# Substitutions in a minibinder against a Listeria phage connector protein

The target is the phage gp6-like head-tail connector protein from Listeria.

Target sequence: MEIEVIKNHLKVEHEFDDALISQIYLPTAQSEIKGAVTFQDDNSFFENRPTFNTAVLLLLGHYYENRKATSLNNMNEIPFGVDSLIQRLRGEYSKWKLDNSTQE

Starting binder sequence: SKKKKELELKLNPIYRAILRLAMMIIFQTIDKITEESGGDPKVVAEAIKAGVKIFATIANTAKSIIKKILANN

Predicted structure:
């Protein structure tokens, strides 16, 4: 996912947080969404998947907007849209696993 | 198996909590280092590099432990 797509979503026009976004926020959000779906190394399932990319962007936005928060409630909160997308991803993953076990 | 899928669903929230806690601690530490250094680019870059390594270690370790738990069921 390109840094400019992320910055458009966050409405960030400066460059000061680019390294934090690309090297920490994005990989963390990707890891959290992937782990909510599966712990298997099926990374090809997530590649170019709109459901995954949308969930990652929403979660990353939540991290970024709450980056100065010290509340444990904010730290543990999941944005409403992200939870729904995780459920959808789990369904897509189950179908993908079935389809790929038949092919492979 | 049905048992393995149920265990995975229980472990997913724990994994997410570990990642969020690690990320928040790392960010708060980087923010403090940035503020105390007056935004020195070299100091901030080194803090980010250290944070990336620490996060990757935590994430990989947590995932590895979870995979071992799932493999034993």

All structures and binding outcomes described here are predicted by computation rather than measured in a laboratory.

## 1. p.Asn12Ser

Q: What is the predicted effect of p.Asn12Ser on binding?

A: None. Asn12, in the binder's first helix, hydrogen-bonds to the backbone of target Gly35 and Ala36 and rests against Ala36 and Phe39. The shorter serine keeps only the Gly35 bond and the Phe39 contact, and binder Glu8 loses its bond to target Phe39. These losses appear tolerable, but the starting design stays.

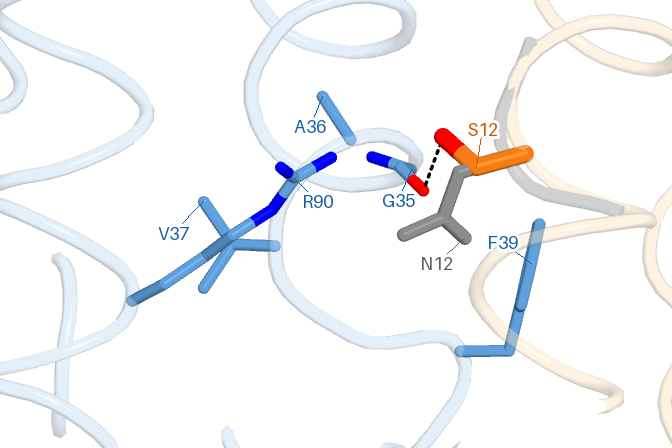
Close-up of p.Asn12Ser, with the old side chain in gray, the new one in orange and target residues, including Gly35, Ala36 and Phe39, in blue. In every panel, a dashed line is a polar contact in that particular model; only those that persist from model to model count as bonds in the text.

## 2. p.Leu19Gln

Q: For predicted binding, is p.Leu19Gln an upgrade or a downgrade?

A: A downgrade. Leu19, in the binder's first helix, lies against target Ser31 and Glu32. Although both are polar, their carbon atoms offer a surface that may suit leucine better than an amide. The glutamine cannot be placed reliably, so this explanation is tentative. Leucine is retained.

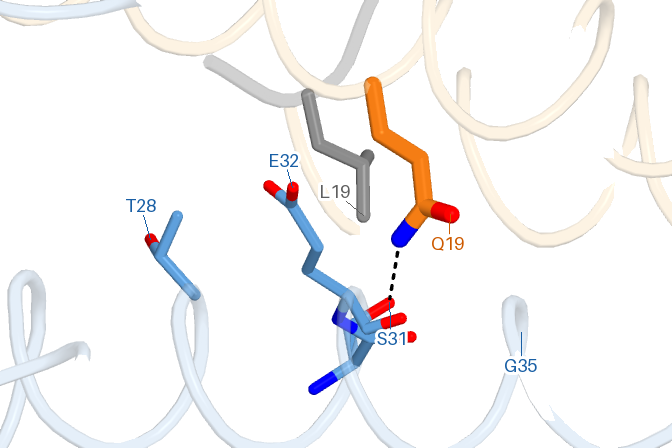
The p.Leu19Gln substitution beside target Thr28, Ser31, Glu32 and Gly35.

## 3. p.Ile30Met

Q: Is p.Ile30Met expected to make the binder stickier toward the target?

A: No, binding is likely unchanged. Ile30, in the binder's first helix, touches target Leu20. The longer methionine also reaches target Ile24, and binder Arg16 gains a salt bridge to target Asp83. The added contacts bring no clear predicted benefit, and isoleucine stays.

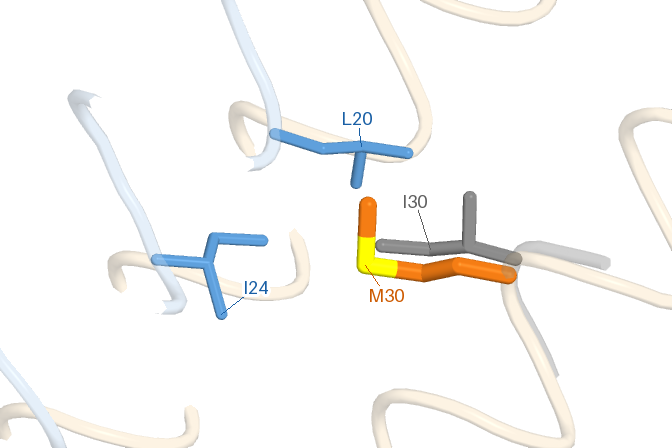
The p.Ile30Met substitution with target Leu20 and Ile24.

## 4. p.Arg20Tyr

Q: Does p.Arg20Tyr leave predicted binding better or worse than in the best design so far?

A: Worse. Arg20, in the binder's first helix, lies along target Glu32, forms a salt bridge with it and hydrogen-bonds to the backbone of target Met75 and Glu77. Tyrosine has no positive charge to offer Glu32, a plausible reason for the decline, though its modelled position is uncertain. Arginine stays.

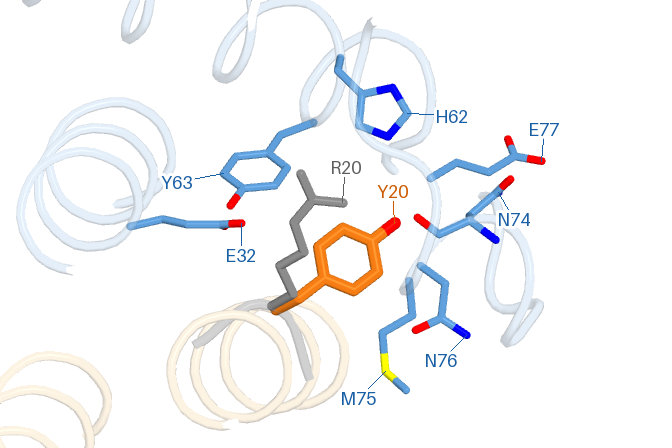
The p.Arg20Tyr substitution among target Glu32, Tyr63, Met75 and Glu77.

## 5. p.Met23Arg

Q: Could you check whether p.Met23Arg is predicted to give a better binder than the best design so far?

A: No, they are on par. At this first-helix position, both side chains contact target Thr28 and Tyr63, suggesting that arginine's long stem can stand in for methionine. Other contacts shift both ways: binder Phe27 gains target Tyr63, for example, while binder Glu8 loses its bond to target Phe39. Methionine is kept.

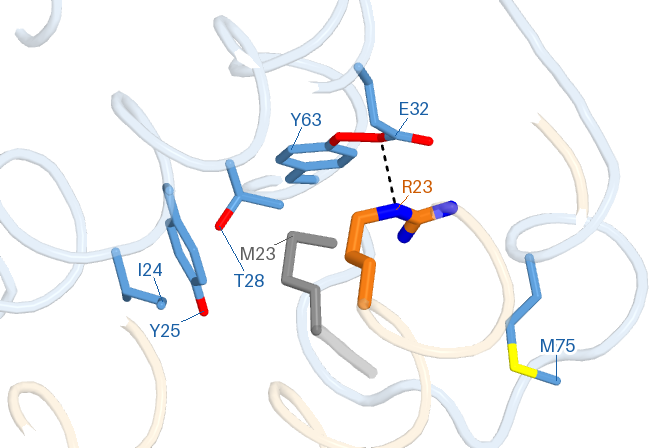
The p.Met23Arg substitution near target Tyr25, Thr28 and Tyr63.

## 6. p.Thr34Arg

Q: What verdict describes the computed binding consequence of p.Thr34Arg?

A: Improvement. Thr34, late in the binder's first helix, makes no lasting contact with the target. Arginine reaches a target loop, forming a salt bridge with Asp17 and a hydrogen bond to the Phe16 backbone. Its length and charge seem to outweigh the loss of binder Gln28's bond to target Ala69. The substitution is carried forward.

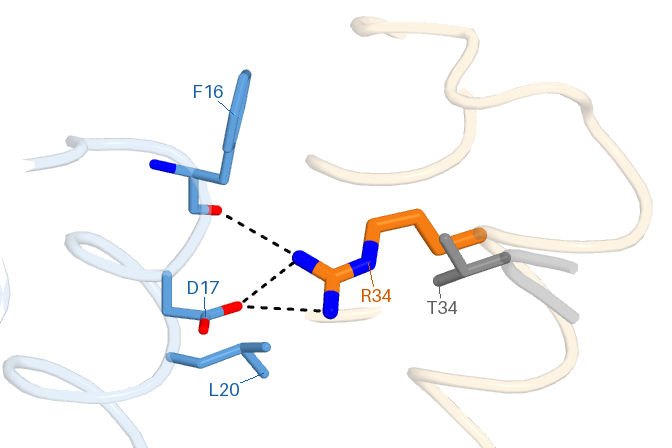
The p.Thr34Arg substitution with target Phe16, Asp17 and Leu20.

## 7. p.Phe27Ile and p.Arg34Ile

Q: Is combining p.Phe27Ile with p.Arg34Ile a predicted upgrade or downgrade?

A: Neither; it is a sideways move. In the binder's first helix, Phe27 contacts target Leu20, Tyr25 and Arg67, whereas Ile27 contacts Ile24 and Tyr25. Binder Ile34 gives up the links to target Phe16 and Asp17, and binder Arg20 loses its bond to target Met75. A gain at position 27 might offset a loss at 34, but this variant cannot separate them. Neither is kept.

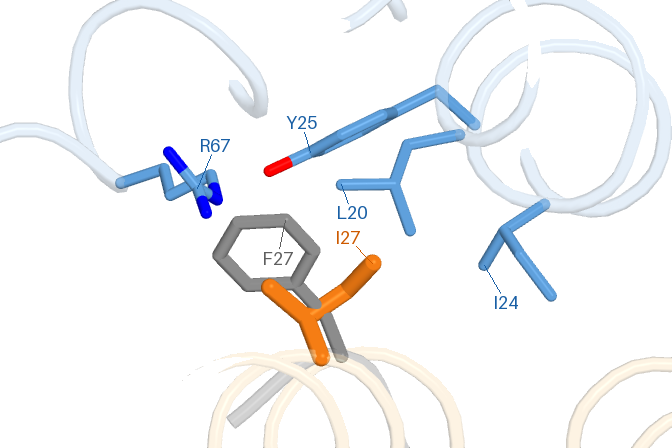
The p.Phe27Ile substitution among target Leu20, Ile24, Tyr25 and Arg67.

## 8. p.Lys67Gln

Q: Is p.Lys67Gln predicted to make the binder stickier?

A: No, binding likely stays the same. Lys67, in the binder's second helix, forms a salt bridge with target Asp41. Neutral glutamine instead hydrogen-bonds to the backbone of target Phe39, and binder Gln28 regains its bond to target Ala69. This looks like an even exchange of polar contacts, and the variant is not adopted.

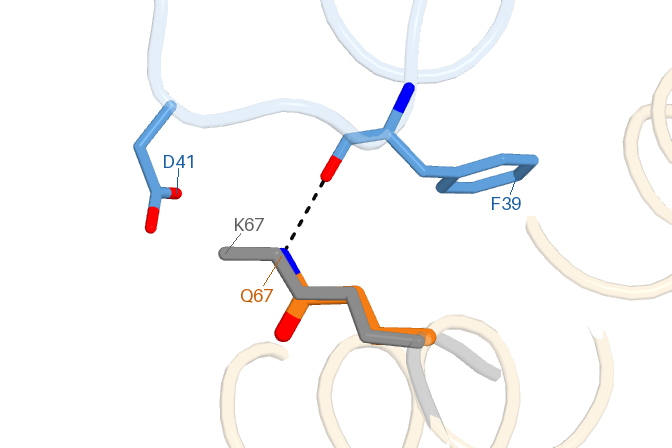
The p.Lys67Gln substitution beside target Phe39 and Asp41.

## 9. p.Val52Ala

Q: With p.Val52Ala, is modelled binding better or worse than in the best design so far?

A: Better. Valine and alanine both touch target Gln23 from the binder's second helix. Elsewhere, binder Leu21 gains contact with target Leu72, while binder Arg20 loses its bond to target Met75. The contacts do not clearly explain the gain, though alanine's small size and preference for helices may help. Ala52 is carried forward with Arg34.

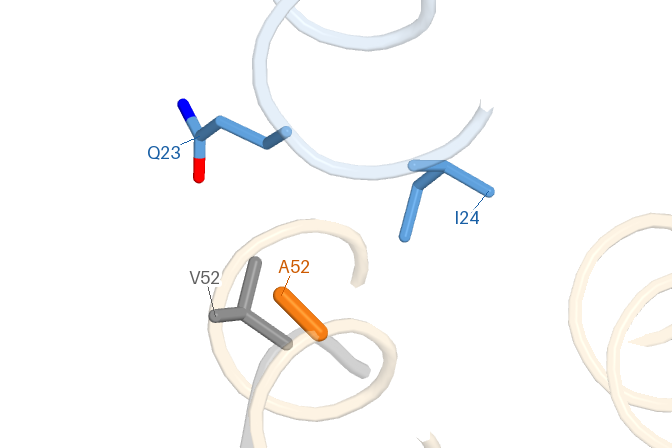
The p.Val52Ala substitution with target Gln23 and Ile24.

## 10. p.Asn12Ser

Q: With Arg34 and Ala52 now in the binder, is the p.Asn12Ser version expected to beat the best design so far?

A: Yes, it is the better predicted binder. Here binder Asn12 bonds to the backbone of target Ala36 and touches Ala36 and Phe39. Serine bonds to Gly35 instead and keeps Phe39. Binder Arg16 and Leu21 lose contact with target Asp83 and Leu72, respectively, so the contacts leave the gain unexplained. The contrast with variant 1 suggests that a substitution's value depends on the rest of the design. Ser12 is carried forward.

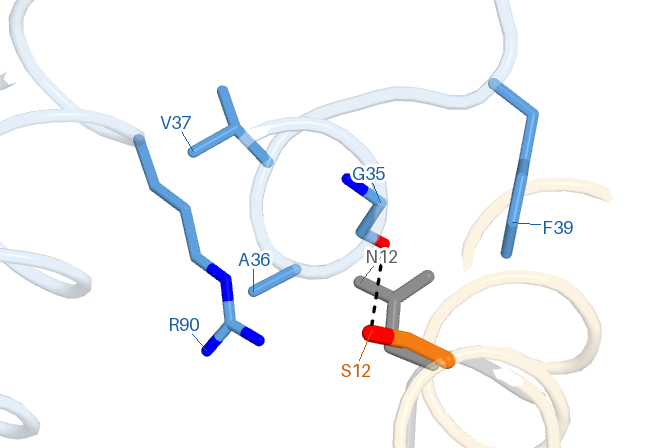
The p.Asn12Ser substitution near target Gly35, Ala36 and Phe39.

## 11. p.Arg34Leu

Q: What is the predicted binding consequence of p.Arg34Leu?

A: Decline. Binder Arg34 pairs with target Asp17, whereas uncharged leucine finds no stable partner. Nearby packing also shifts, with target Ile24 gaining binder Phe27 and losing binder Ile30. The missing salt bridge is the simplest explanation, and arginine stays.

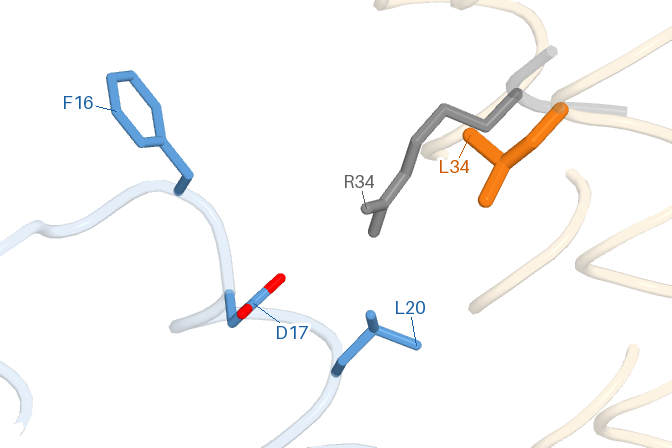
The p.Arg34Leu substitution with target Phe16, Asp17 and Leu20.

## 12. p.Ile48Asp and p.Lys67Arg

Q: For computed binding, is p.Ile48Asp with p.Lys67Arg an upgrade or a downgrade?

A: A large downgrade. Ile48, in the binder's second helix, covers target Ala19, Leu20, Gln23 and Ile24, while aspartate retains only Ala19. Binder Arg67 preserves lysine's salt bridge to target Asp41 and adds packing and a backbone bond with Phe39. A charge on a largely hydrophobic patch is the likelier cause, although neither substitution is tested alone. Both are dropped.

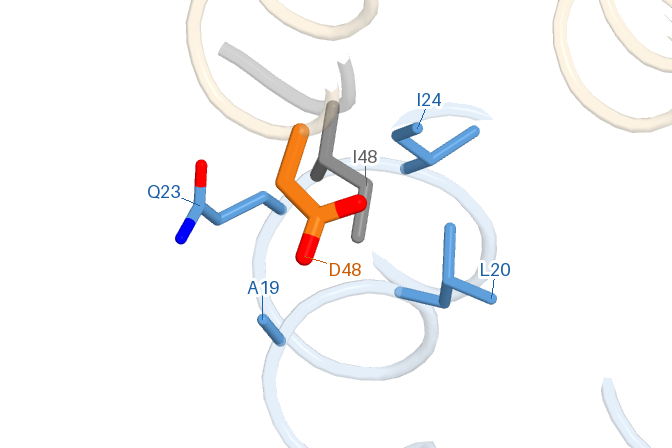
The p.Ile48Asp substitution beside target Ala19, Leu20, Gln23 and Ile24.

## 13. p.Arg20Val and p.Ile48Val

Q: Are p.Arg20Val and p.Ile48Val together expected to make the binder stickier?

A: No, likely less sticky. Binder Val20 keeps arginine's contact with target Tyr63 and adds Leu72 and Met75, but forfeits the Glu32 salt bridge. Binder Val48, a carbon shorter than isoleucine, no longer reaches target Ile24. Either loss could matter, and neither substitution is kept.

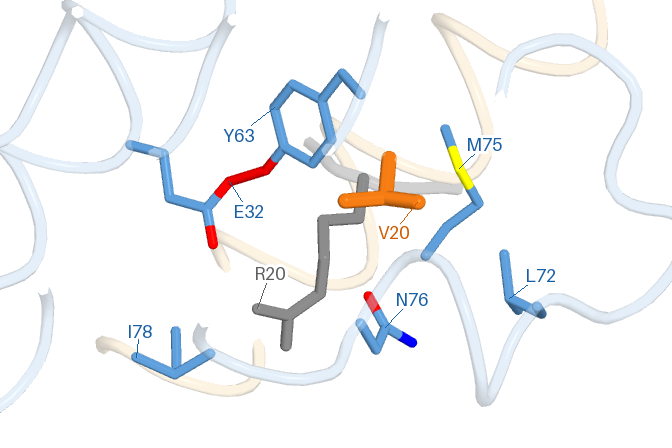
The p.Arg20Val substitution among target Glu32, Tyr63, Leu72 and Met75.

## 14. p.Arg20Val and p.Arg34Trp

Q: Do p.Arg20Val and p.Arg34Trp leave predicted binding better or worse than in the best design so far?

A: Worse. Binder Val20 touches target Tyr63, Met75 and Asn76, while binder Trp34 makes no consistent contact despite its size. The salt bridges to target Glu32 and Asp17 both disappear, and new contacts from binder Arg16 to target Asn76 and Ile78 apparently cannot compensate. Each substitution's share is unknown, and both arginines stay.

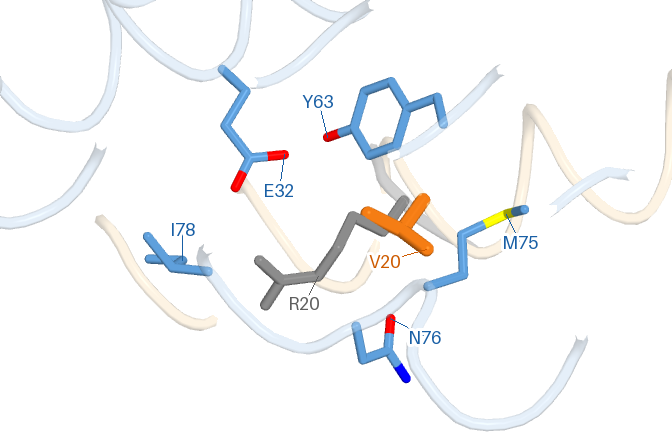
The p.Arg20Val substitution with target Glu32, Tyr63, Met75 and Asn76.

## 15. p.Ile26Thr

Q: Is the p.Ile26Thr version predicted to be a better binder than the best design so far?

A: No, a poorer one. Isoleucine and threonine both merely graze target Ile24 from the binder's first helix, although binder Phe55 loses contact with target Ser31. The contacts explain little here. A polar residue may disturb the binder's own packing, and isoleucine is retained.

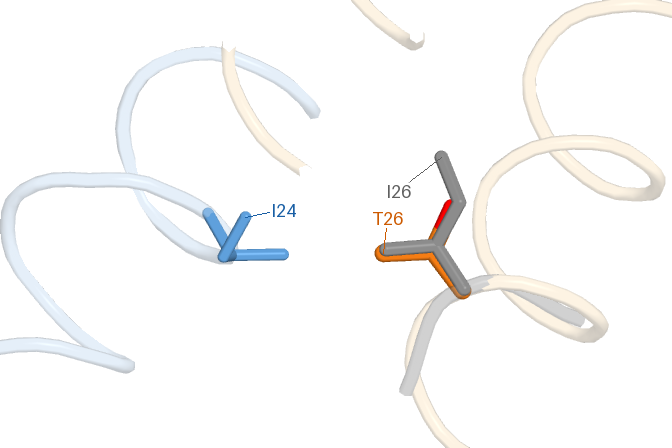
The p.Ile26Thr substitution next to target Ile24.

## 16. p.Asp31Pro

Q: Which verdict sums up the modelled effect of p.Asp31Pro on binding?

A: Decline. Neither residue holds a contact with the target, but position 31 lies in the binder's first helix, where proline cannot donate the usual backbone hydrogen bond. A distorted helix would fit the surrounding shifts: binder Met23 and Ile26 gain target Ile24, binder Ile30 loses it, and binder Phe27 loses target Leu20. Aspartate stays.

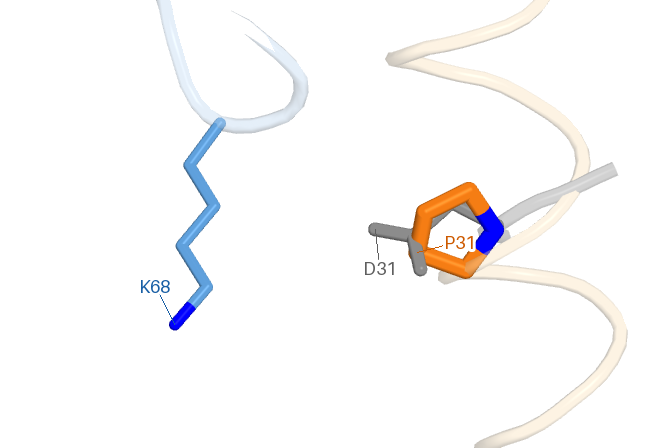
The p.Asp31Pro substitution with target Lys68.

## 17. p.Ser12Glu

Q: Is p.Ser12Glu an upgrade or a downgrade for predicted binding?

A: Neither; binding holds about level. Binder Ser12 bonds to the backbone of target Gly35 and touches Phe39. Glutamate trades these for contact with target Ala36 and a salt bridge to Arg90. The two arrangements seem to be of similar value, and serine stays.

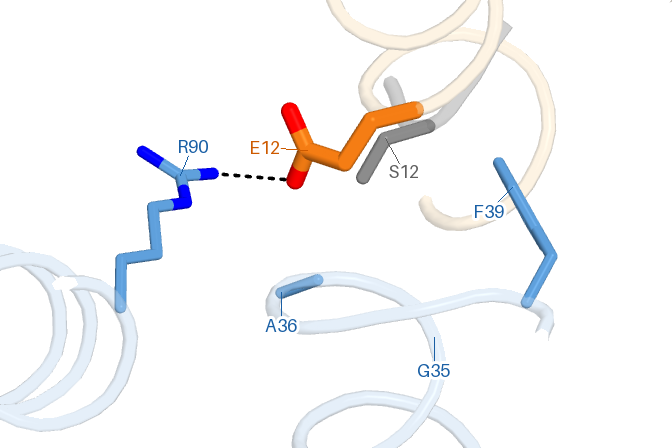
The p.Ser12Glu substitution among target Gly35, Ala36, Phe39 and Arg90.

## 18. p.Phe27Val and p.Lys67Gln

Q: Is p.Phe27Val with p.Lys67Gln predicted to make the binder stickier?

A: Yes, likely stickier. Binder Val27 keeps target Tyr25 but gives up phenylalanine's contacts with target Leu20 and Arg67. Binder Gln67 replaces the salt bridge to target Asp41 with hydrogen bonds to Asp41 and the Phe39 backbone. The neutral result for glutamine in variant 8 hints that valine contributes, but that design differs elsewhere, so the gain belongs to the pair. Both are carried forward.

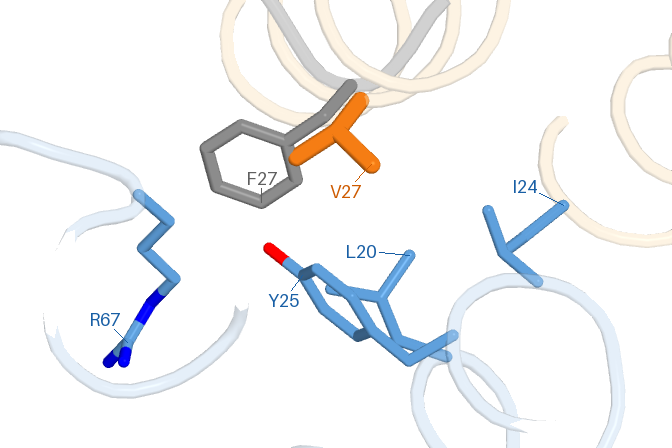
The p.Phe27Val substitution near target Leu20, Ile24, Tyr25 and Arg67.

## The resulting design and what the predictions favor

The best design overall is variant 18, which carries p.Asn12Ser, p.Phe27Val, p.Thr34Arg, p.Val52Ala and p.Lys67Gln. It is predicted to bind far better than the starting design, and its interface is modelled with confidence.

Final binder sequence: SKKKKELELKLSPIYRAILRLAMMIIVQTIDKIREESGGDPKVVAEAIKAGAKIFATIANTAKSIIQKILANN

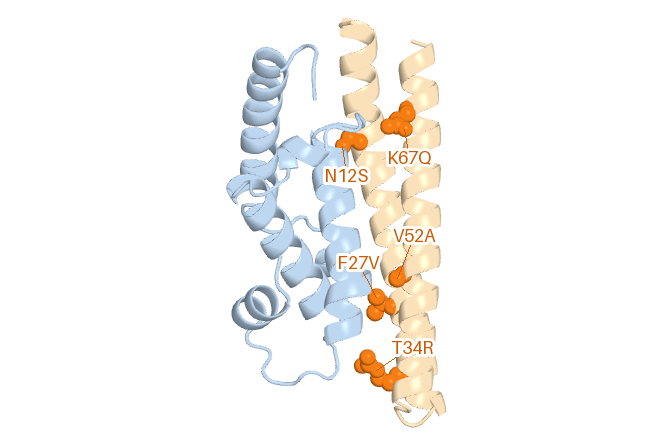
The whole final complex, with the target in pale blue, the binder in pale orange and side chains that differ from the start as orange spheres.

The predictions favor long, positively charged side chains opposite target Glu32 and Asp17. Binder Arg16 and Arg20 pair with the former, and binder Arg34 with the latter.

They also favor hydrophobic side chains along the target's helical surface. Binder Leu19 meets target Ser31 and Glu32, binder Met23 and Phe55 meet target Thr28, and binder Ile30 and Ile48 cover the patch around target Leu20. Bulk is not always needed: alanine is preferred to valine at binder position 52, and binder Val27 does well in combination with Gln67.

At the target's Phe39 loop, the favored design mixes packing with hydrogen bonds. Binder Glu8, Ser12, Tyr15, Lys63, Ile66 and Leu70 surround Phe39, while binder Lys63 and Gln67 engage target Asp41. Binder positions 12 and 67 each accept more than one polar side chain.

The predictions disfavor polar replacements for binder Leu19 and Ile26, proline at helical position 31, and giving up the charge at 20 or 34. A negative charge at binder position 48 is probably also best avoided, although that evidence comes from a paired substitution.